The target is a nuclear transport factor 2 family protein from a Marinimicrobia bacterium.

Target sequence: MKKKIIGFIALITCFSYGQKMDLANYQFPSNATTDSIKAVVNEMLDAISKNDSTQAAKSVVRDGHVMVVIKKKRGDSPTGSFPRFRTNSSFIERTGKREMNVHERMWNPIILYRGDLAVAWTTYDFHEEGEFSHCGAETFNLIRIDNKWLVADWAFTIEPNNCEDSPLGPYINKDE

Starting binder sequence: MTSLDDFEDPELSKRGKYVKLELEYDGDYYELFFKKNEDGWYLAWSSQDVTFDVDDARALVEEWMA

All structures and binding outcomes here are computed predictions, not laboratory measurements.

Q: What does Lys20Arg do to the binder?

A: Lys20, on the binder's second strand, lies against target Glu128, forms a salt bridge with it and hydrogen-bonds to target Ser133. Predicted binding is weaker with arginine. Only the salt bridge survives, suggesting that the broader guanidinium group fits less well despite its matching charge.

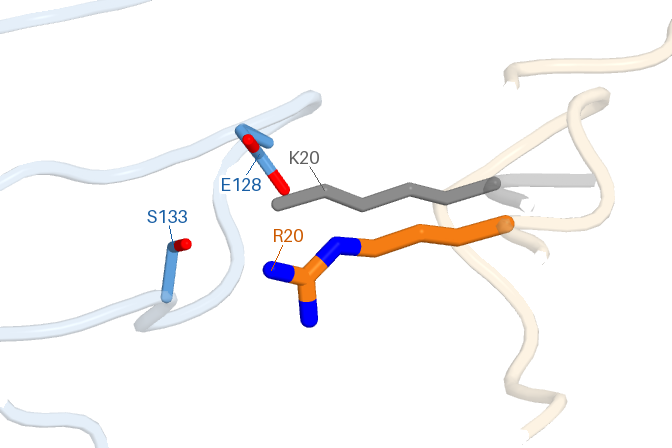
Lys20Arg beside target Glu128 and Ser133, with the old side chain gray, the new one orange and target residues blue. Only one of the repeated predictions is pictured each time, with dashes for its possible hydrogen bonds; the discussion ignores those that don't recur across predictions.

Q: How does Lys14Asn fare?

A: Lys14, on the first strand, only grazes target Glu131. Predicted affinity falls sharply. Asn14 makes no lasting contact, and binder Arg15 loses target Glu128 and Glu129, although binder Lys17 and Lys35 reach Glu129. Asparagine is a poor strand former and may unsettle its neighbor.

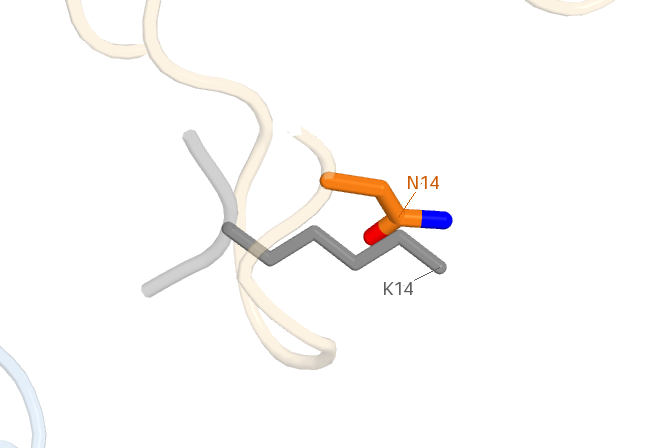
Lys14Asn, with no target residue near enough to draw.

Q: What happens with Lys20Tyr, Asp28Met and Ser46Pro together?

A: Lys20 pairs with target Glu128, Asp28 pairs with target Arg84, and Ser46 makes a backbone hydrogen bond to target Arg94. The mutant underperforms badly in silico, with no reliable binding pose. Lost charges could be responsible, as could proline distorting the fourth strand.

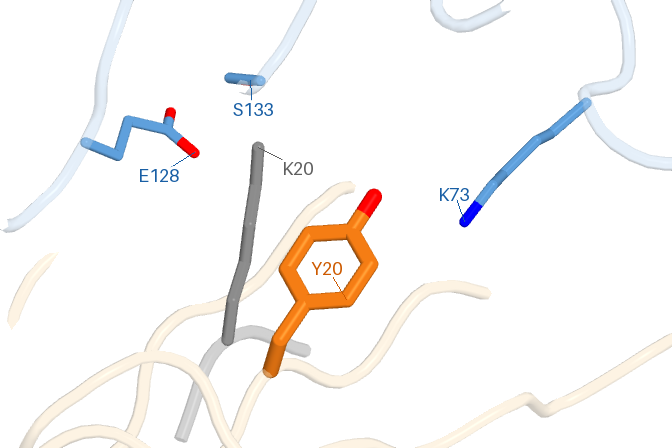
Lys20Tyr with target Lys73, Glu128 and Ser133.

Q: What about Glu11Asp, Glu24Gln and Gln48Leu?

A: Glu11 and Glu24 form salt bridges with target Lys73 and Lys72, respectively, while Gln48 hydrogen-bonds to target Arg86. The set is predicted to be harmless, without displacing the parent. Asp11 keeps its bridge, Gln24 settles against target Phe82, and Leu48 rests on Arg86. New packing may offset the lost polar contacts.

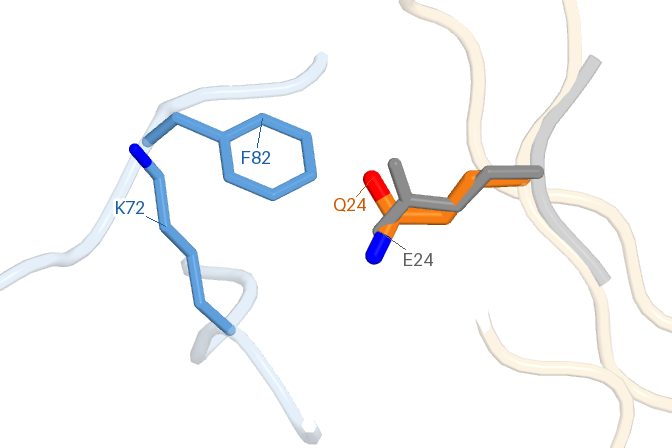
Glu24Gln with target Lys72 and Phe82.

Q: Do Met1Asn, Asn37Asp and Leu60Ile matter?

A: These positions, in loops and the binder's helix, have no lasting contact with the target. Predicted binding is essentially unchanged, and the parent stays. The replacements also stay clear of the target, which probably explains the tolerance, though binder Ser47 gains a backbone hydrogen bond to target Arg86.

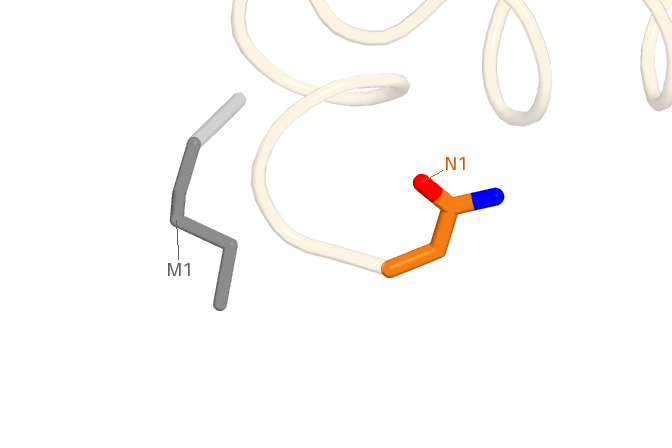
Met1Asn, with the old binder laid onto the new pose and no target residue in range.

Q: What comes of Leu4Pro?

A: Leu4 sits in the N-terminal loop and does not steadily touch the target. The mutant is superior by the score and becomes the parent. Pro4 makes no steady contact either, but binder Glu8 gains a salt bridge to target Lys72. Proline restricts the backbone and may help position this loop.

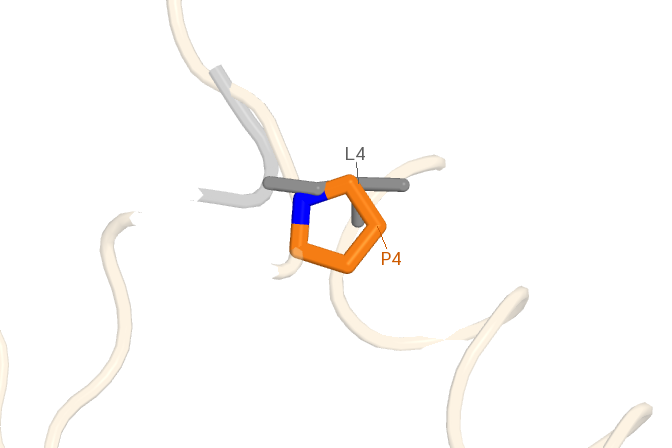
Leu4Pro, with no target residue close enough to show.

Q: How do Gly16Arg, Gly27Tyr and Glu31Ser play out?

A: Gly16 brushes target Glu129 and Glu131, Gly27's backbone hydrogen-bonds to target Arg84, and Glu31 sits near the similarly charged target Glu128. Predicted binding is far weaker, and the pose is uncertain. The loops may need glycine's flexibility, though no single mutation can be blamed.

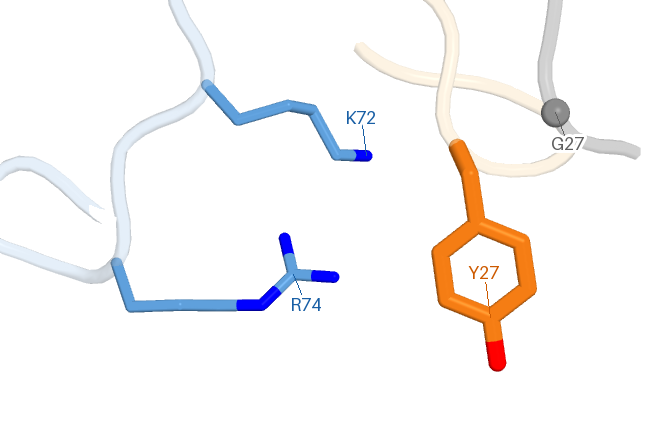
Gly27Tyr with target Lys72 and Arg74.

Q: And Tyr18Arg, Glu31His and Ser46Ala?

A: Tyr18 lies against target Met100 and Glu129, Glu31 is near target Glu128, and Ser46 now only skims target Arg94. This mutant is markedly inferior by the score. No dependable pose emerges; losing the aromatic ring against Met100 is one plausible cause.

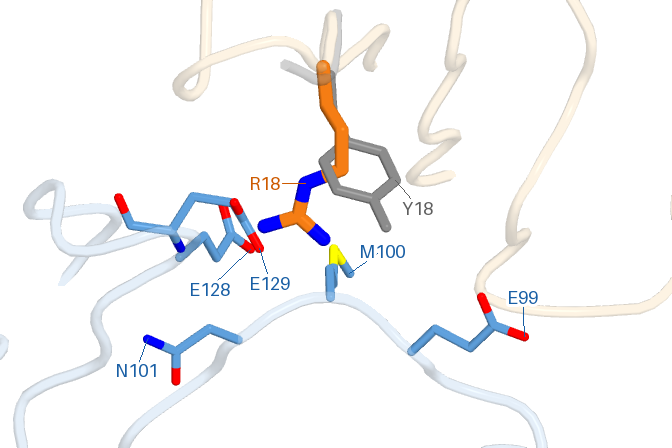
Tyr18Arg laid onto the parent's pose, near target Met100, Glu128 and Glu129.

Q: What is the effect of Arg15Asn, Glu24Gln and Asp49Asn?

A: The original residues form salt bridges with target Glu128, Lys72 and Arg94, respectively. Predicted affinity drops steeply, leaving no trustworthy pose. Glu24Gln was tolerated in an earlier combination, so suspicion leans toward the other mutations or the cumulative loss of charge pairing.

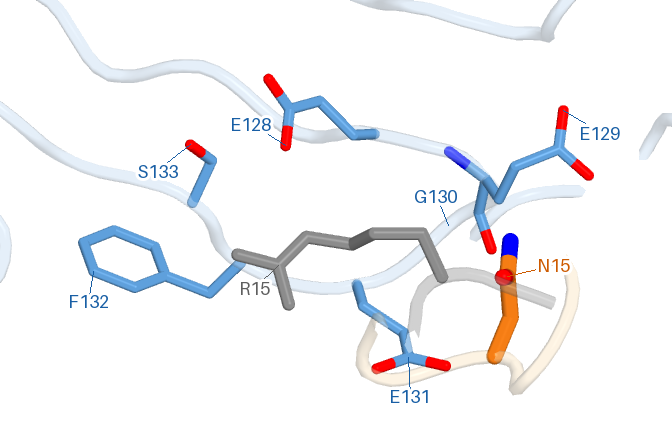
Arg15Asn laid onto the parent's pose, beside target Glu128 through Ser133.

Q: Where do Tyr29Trp, Phe33Arg and Trp45Tyr lead?

A: Tyr29 touches target Ile70, and Phe33 touches target Met100 and Glu128. Trp45 lies across target Arg94, Lys97, Arg98 and Met100, hydrogen-bonding to Arg94's backbone. The combination is predicted to be very harmful, and the binder cannot be placed reliably. Resizing rings while putting a charge beside Met100 probably disrupts the packing.

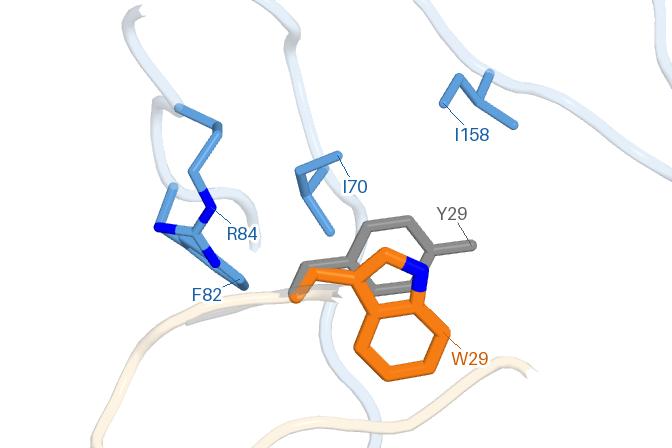
Tyr29Trp laid onto the parent's pose, with target Ile70, Phe82, Arg84 and Ile158.

Q: How about Tyr18His, Lys20Leu and Phe33Glu?

A: Tyr18 and Phe33 both rest on target Met100, while Lys20 pairs with target Glu128. In silico, the mutant underperforms by a wide margin and finds no convincing pose. Removing a positive charge and adding a negative one near Glu128 may create repulsion, while Met100 would lose greasy cover.

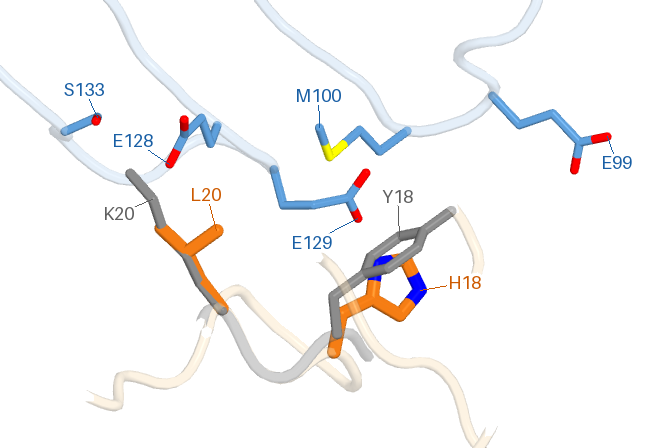
Lys20Leu and Tyr18His laid onto the parent's pose, near target Met100, Glu128, Glu129 and Ser133.

Q: What does Gln48Arg change?

A: Gln48, in a loop, leans on target Arg86 and hydrogen-bonds to it. Predicted affinity holds about level, so the parent remains. Arg48 puts like charges together, and binder Asp28 loses its bridges to target Arg84 and Arg86. In possible compensation, binder Glu24 pairs with Arg84 and Tyr29 packs against target Arg84 and Ile158.

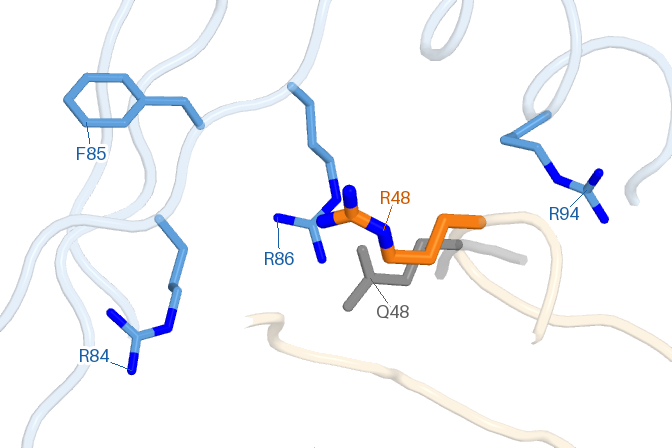
Gln48Arg with target Arg84, Phe85, Arg86 and Arg94.

Q: What follows from Lys20Met, Glu24Gln and Glu31Asp?

A: Lys20 and Glu24 pair with target Glu128 and Lys72, respectively, and Glu31 lies close to Glu128. Predicted binding is much weaker. The replacements make glancing contact at most, and binder Glu8, Glu11 and Gly27 lose their links to target Lys72, Lys73 and Arg84. Neutralizing both charges may loosen the whole interface.

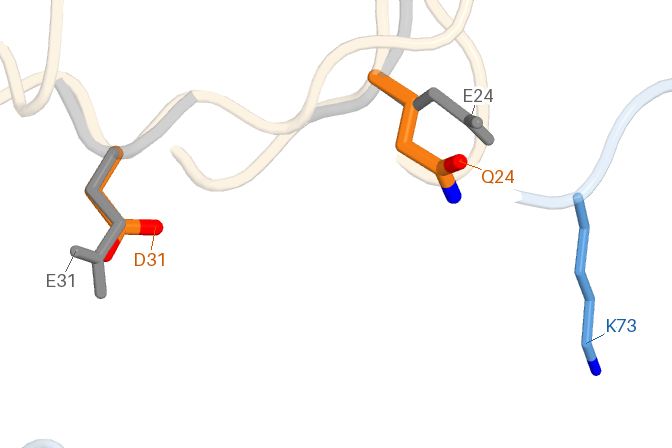
Glu24Gln and Glu31Asp near target Lys73, with the old binder laid onto the new pose.

Q: How does Lys14Tyr compare with the parent?

A: Lys14 makes only slight contact with target Glu131. The mutation is predicted to be harmless, but is not kept. Tyr14 grazes the same residue, and binder Gln48 loses its hydrogen bond to target Arg86. Tyrosine suits strands better than asparagine does, so backbone preference may matter more here than charge.

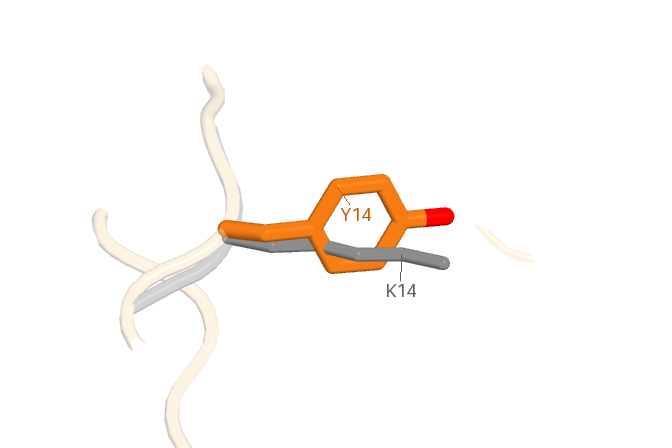
Lys14Tyr, with no target residue within drawing distance.

Q: What does Asp28Thr do?

A: Asp28, on the third strand, forms salt bridges with target Arg84 and Arg86. Predicted affinity falls a long way, and no pose is dependable. Lost attraction to the arginines is a likely contributor. However, Gln48Arg lost the same bridges without penalty, so the contacts are not a full explanation.

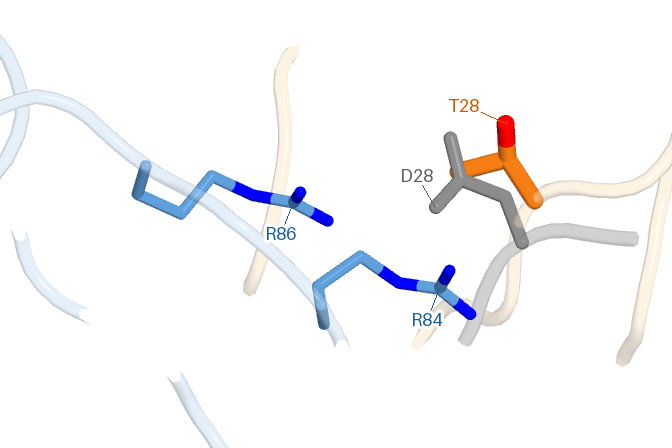
Asp28Thr laid onto the parent's pose, with target Arg84 and Arg86.

Q: What do Asp9Asn, Ser13Lys and Ser47Trp bring?

A: Asp9 brushes target Lys73, Arg74 and Gly75, Ser13 has no lasting contact, and Ser47 skims target Arg94. The mutant outperforms the parent in silico and replaces it, carrying all three mutations forward.

Trp47 nestles against target Arg98, Met100, Val102 and Phe126, hydrogen-bonds to target Glu128, and makes backbone hydrogen bonds to target Arg86 and Arg94. Asn9 rests on Arg74, while Lys13 sits near the like-charged Lys73. Elsewhere, binder Glu22 pairs with Lys73, Glu8 loses its bridge, and Lys20 retains only its bridge to Glu128. Filling a largely hydrophobic patch with tryptophan is an appealing explanation, but no mutant isolates it.

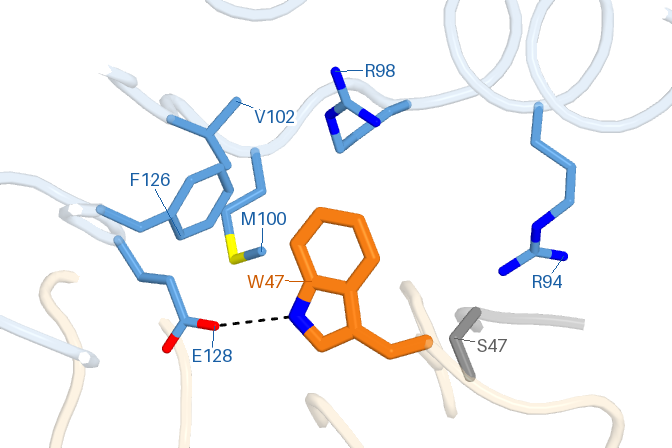
Ser47Trp with target Arg94, Arg98, Met100, Val102, Phe126 and Glu128.

Q: What happens with Lys20Ala?

A: Lys20 still forms its salt bridge with target Glu128. The mutant is inferior by the score. Ala20 no longer reaches the target, and binder Glu22 and Tyr29 lose target Lys73 and Ile70, respectively. Since arginine also fell short, this position seems to favor lysine's shape as well as its charge.

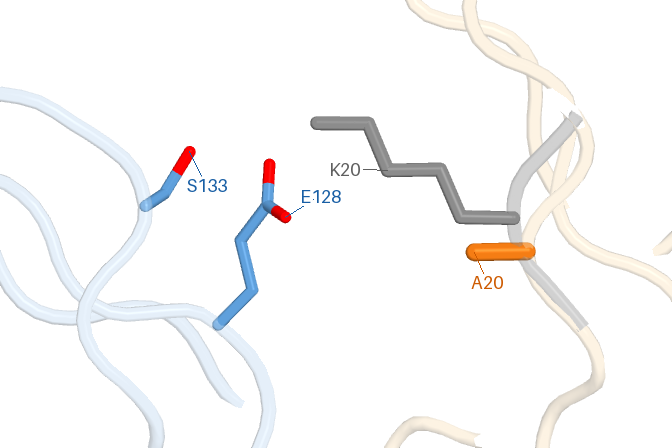
Lys20Ala with target Glu128 and Ser133.

Q: How does Arg15Leu fare?

A: Arg15 lies along target Glu128, Glu129 and Glu131, forming a salt bridge with Glu128 and a hydrogen bond to target Phe132's backbone. Predicted binding is about the same, and the parent stays. Leu15 keeps the packing without the polar bonds, suggesting that side-chain bulk does much of the work here.

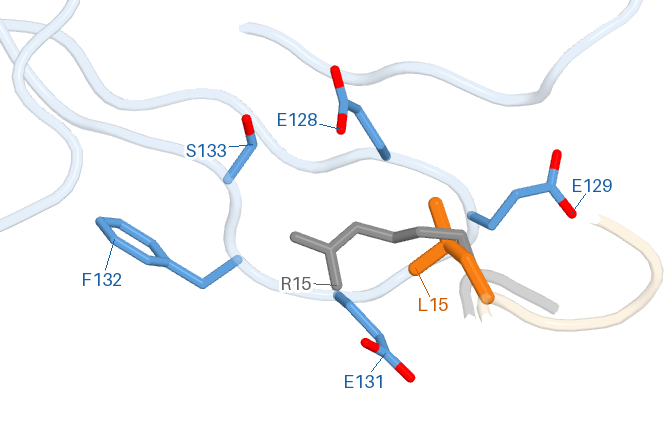
Arg15Leu with target Glu128, Glu129, Glu131, Phe132 and Ser133.

The best design overall carries Leu4Pro, Asp9Asn, Ser13Lys and Ser47Trp. Its predicted binding is stronger than the starting binder's, and its interface is modelled with confidence.

Final binder sequence: MTSPDDFENPELKKRGKYVKLELEYDGDYYELFFKKNEDGWYLAWSWQDVTFDVDDARALVEEWMA

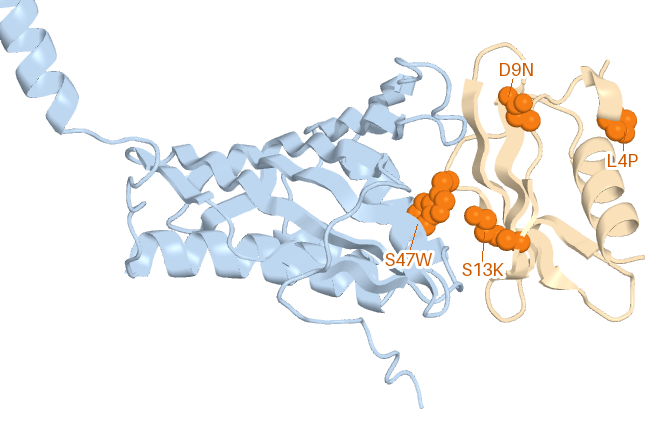
The final complex, with the target pale blue, the binder pale orange and side chains that differ from the start as orange spheres.

For this target, the predictions favor aromatic packing surrounded by complementary charges. Binder Tyr18, Phe33 and Trp47 cover target Met100, with Trp47 also reaching target Val102 and Phe126. Binder Trp45 lies along target Arg94, Lys97 and Arg98, and Tyr29 meets target Ile70 and Phe82. Support for these rings comes from modelled contacts and combined mutations, so their individual contributions remain uncertain.

Facing target Glu128, the predictions favor lysine at binder position 20, while position 15 accepts arginine or leucine. The target's basic residues suit acidic partners, with binder Glu22 at Lys73 and Asp49 at Arg86 and Arg94. Asp28 looks worth keeping, although its bridges are absent from the final model. Away from the interface, proline is favored at position 4.

The predictions argue against asparagine at 14, arginine or alanine at 20, and threonine at 28. They also disfavor the combinations that replace the loop glycines, put charges in place of the rings around target Met100, or remove several salt bridges at once.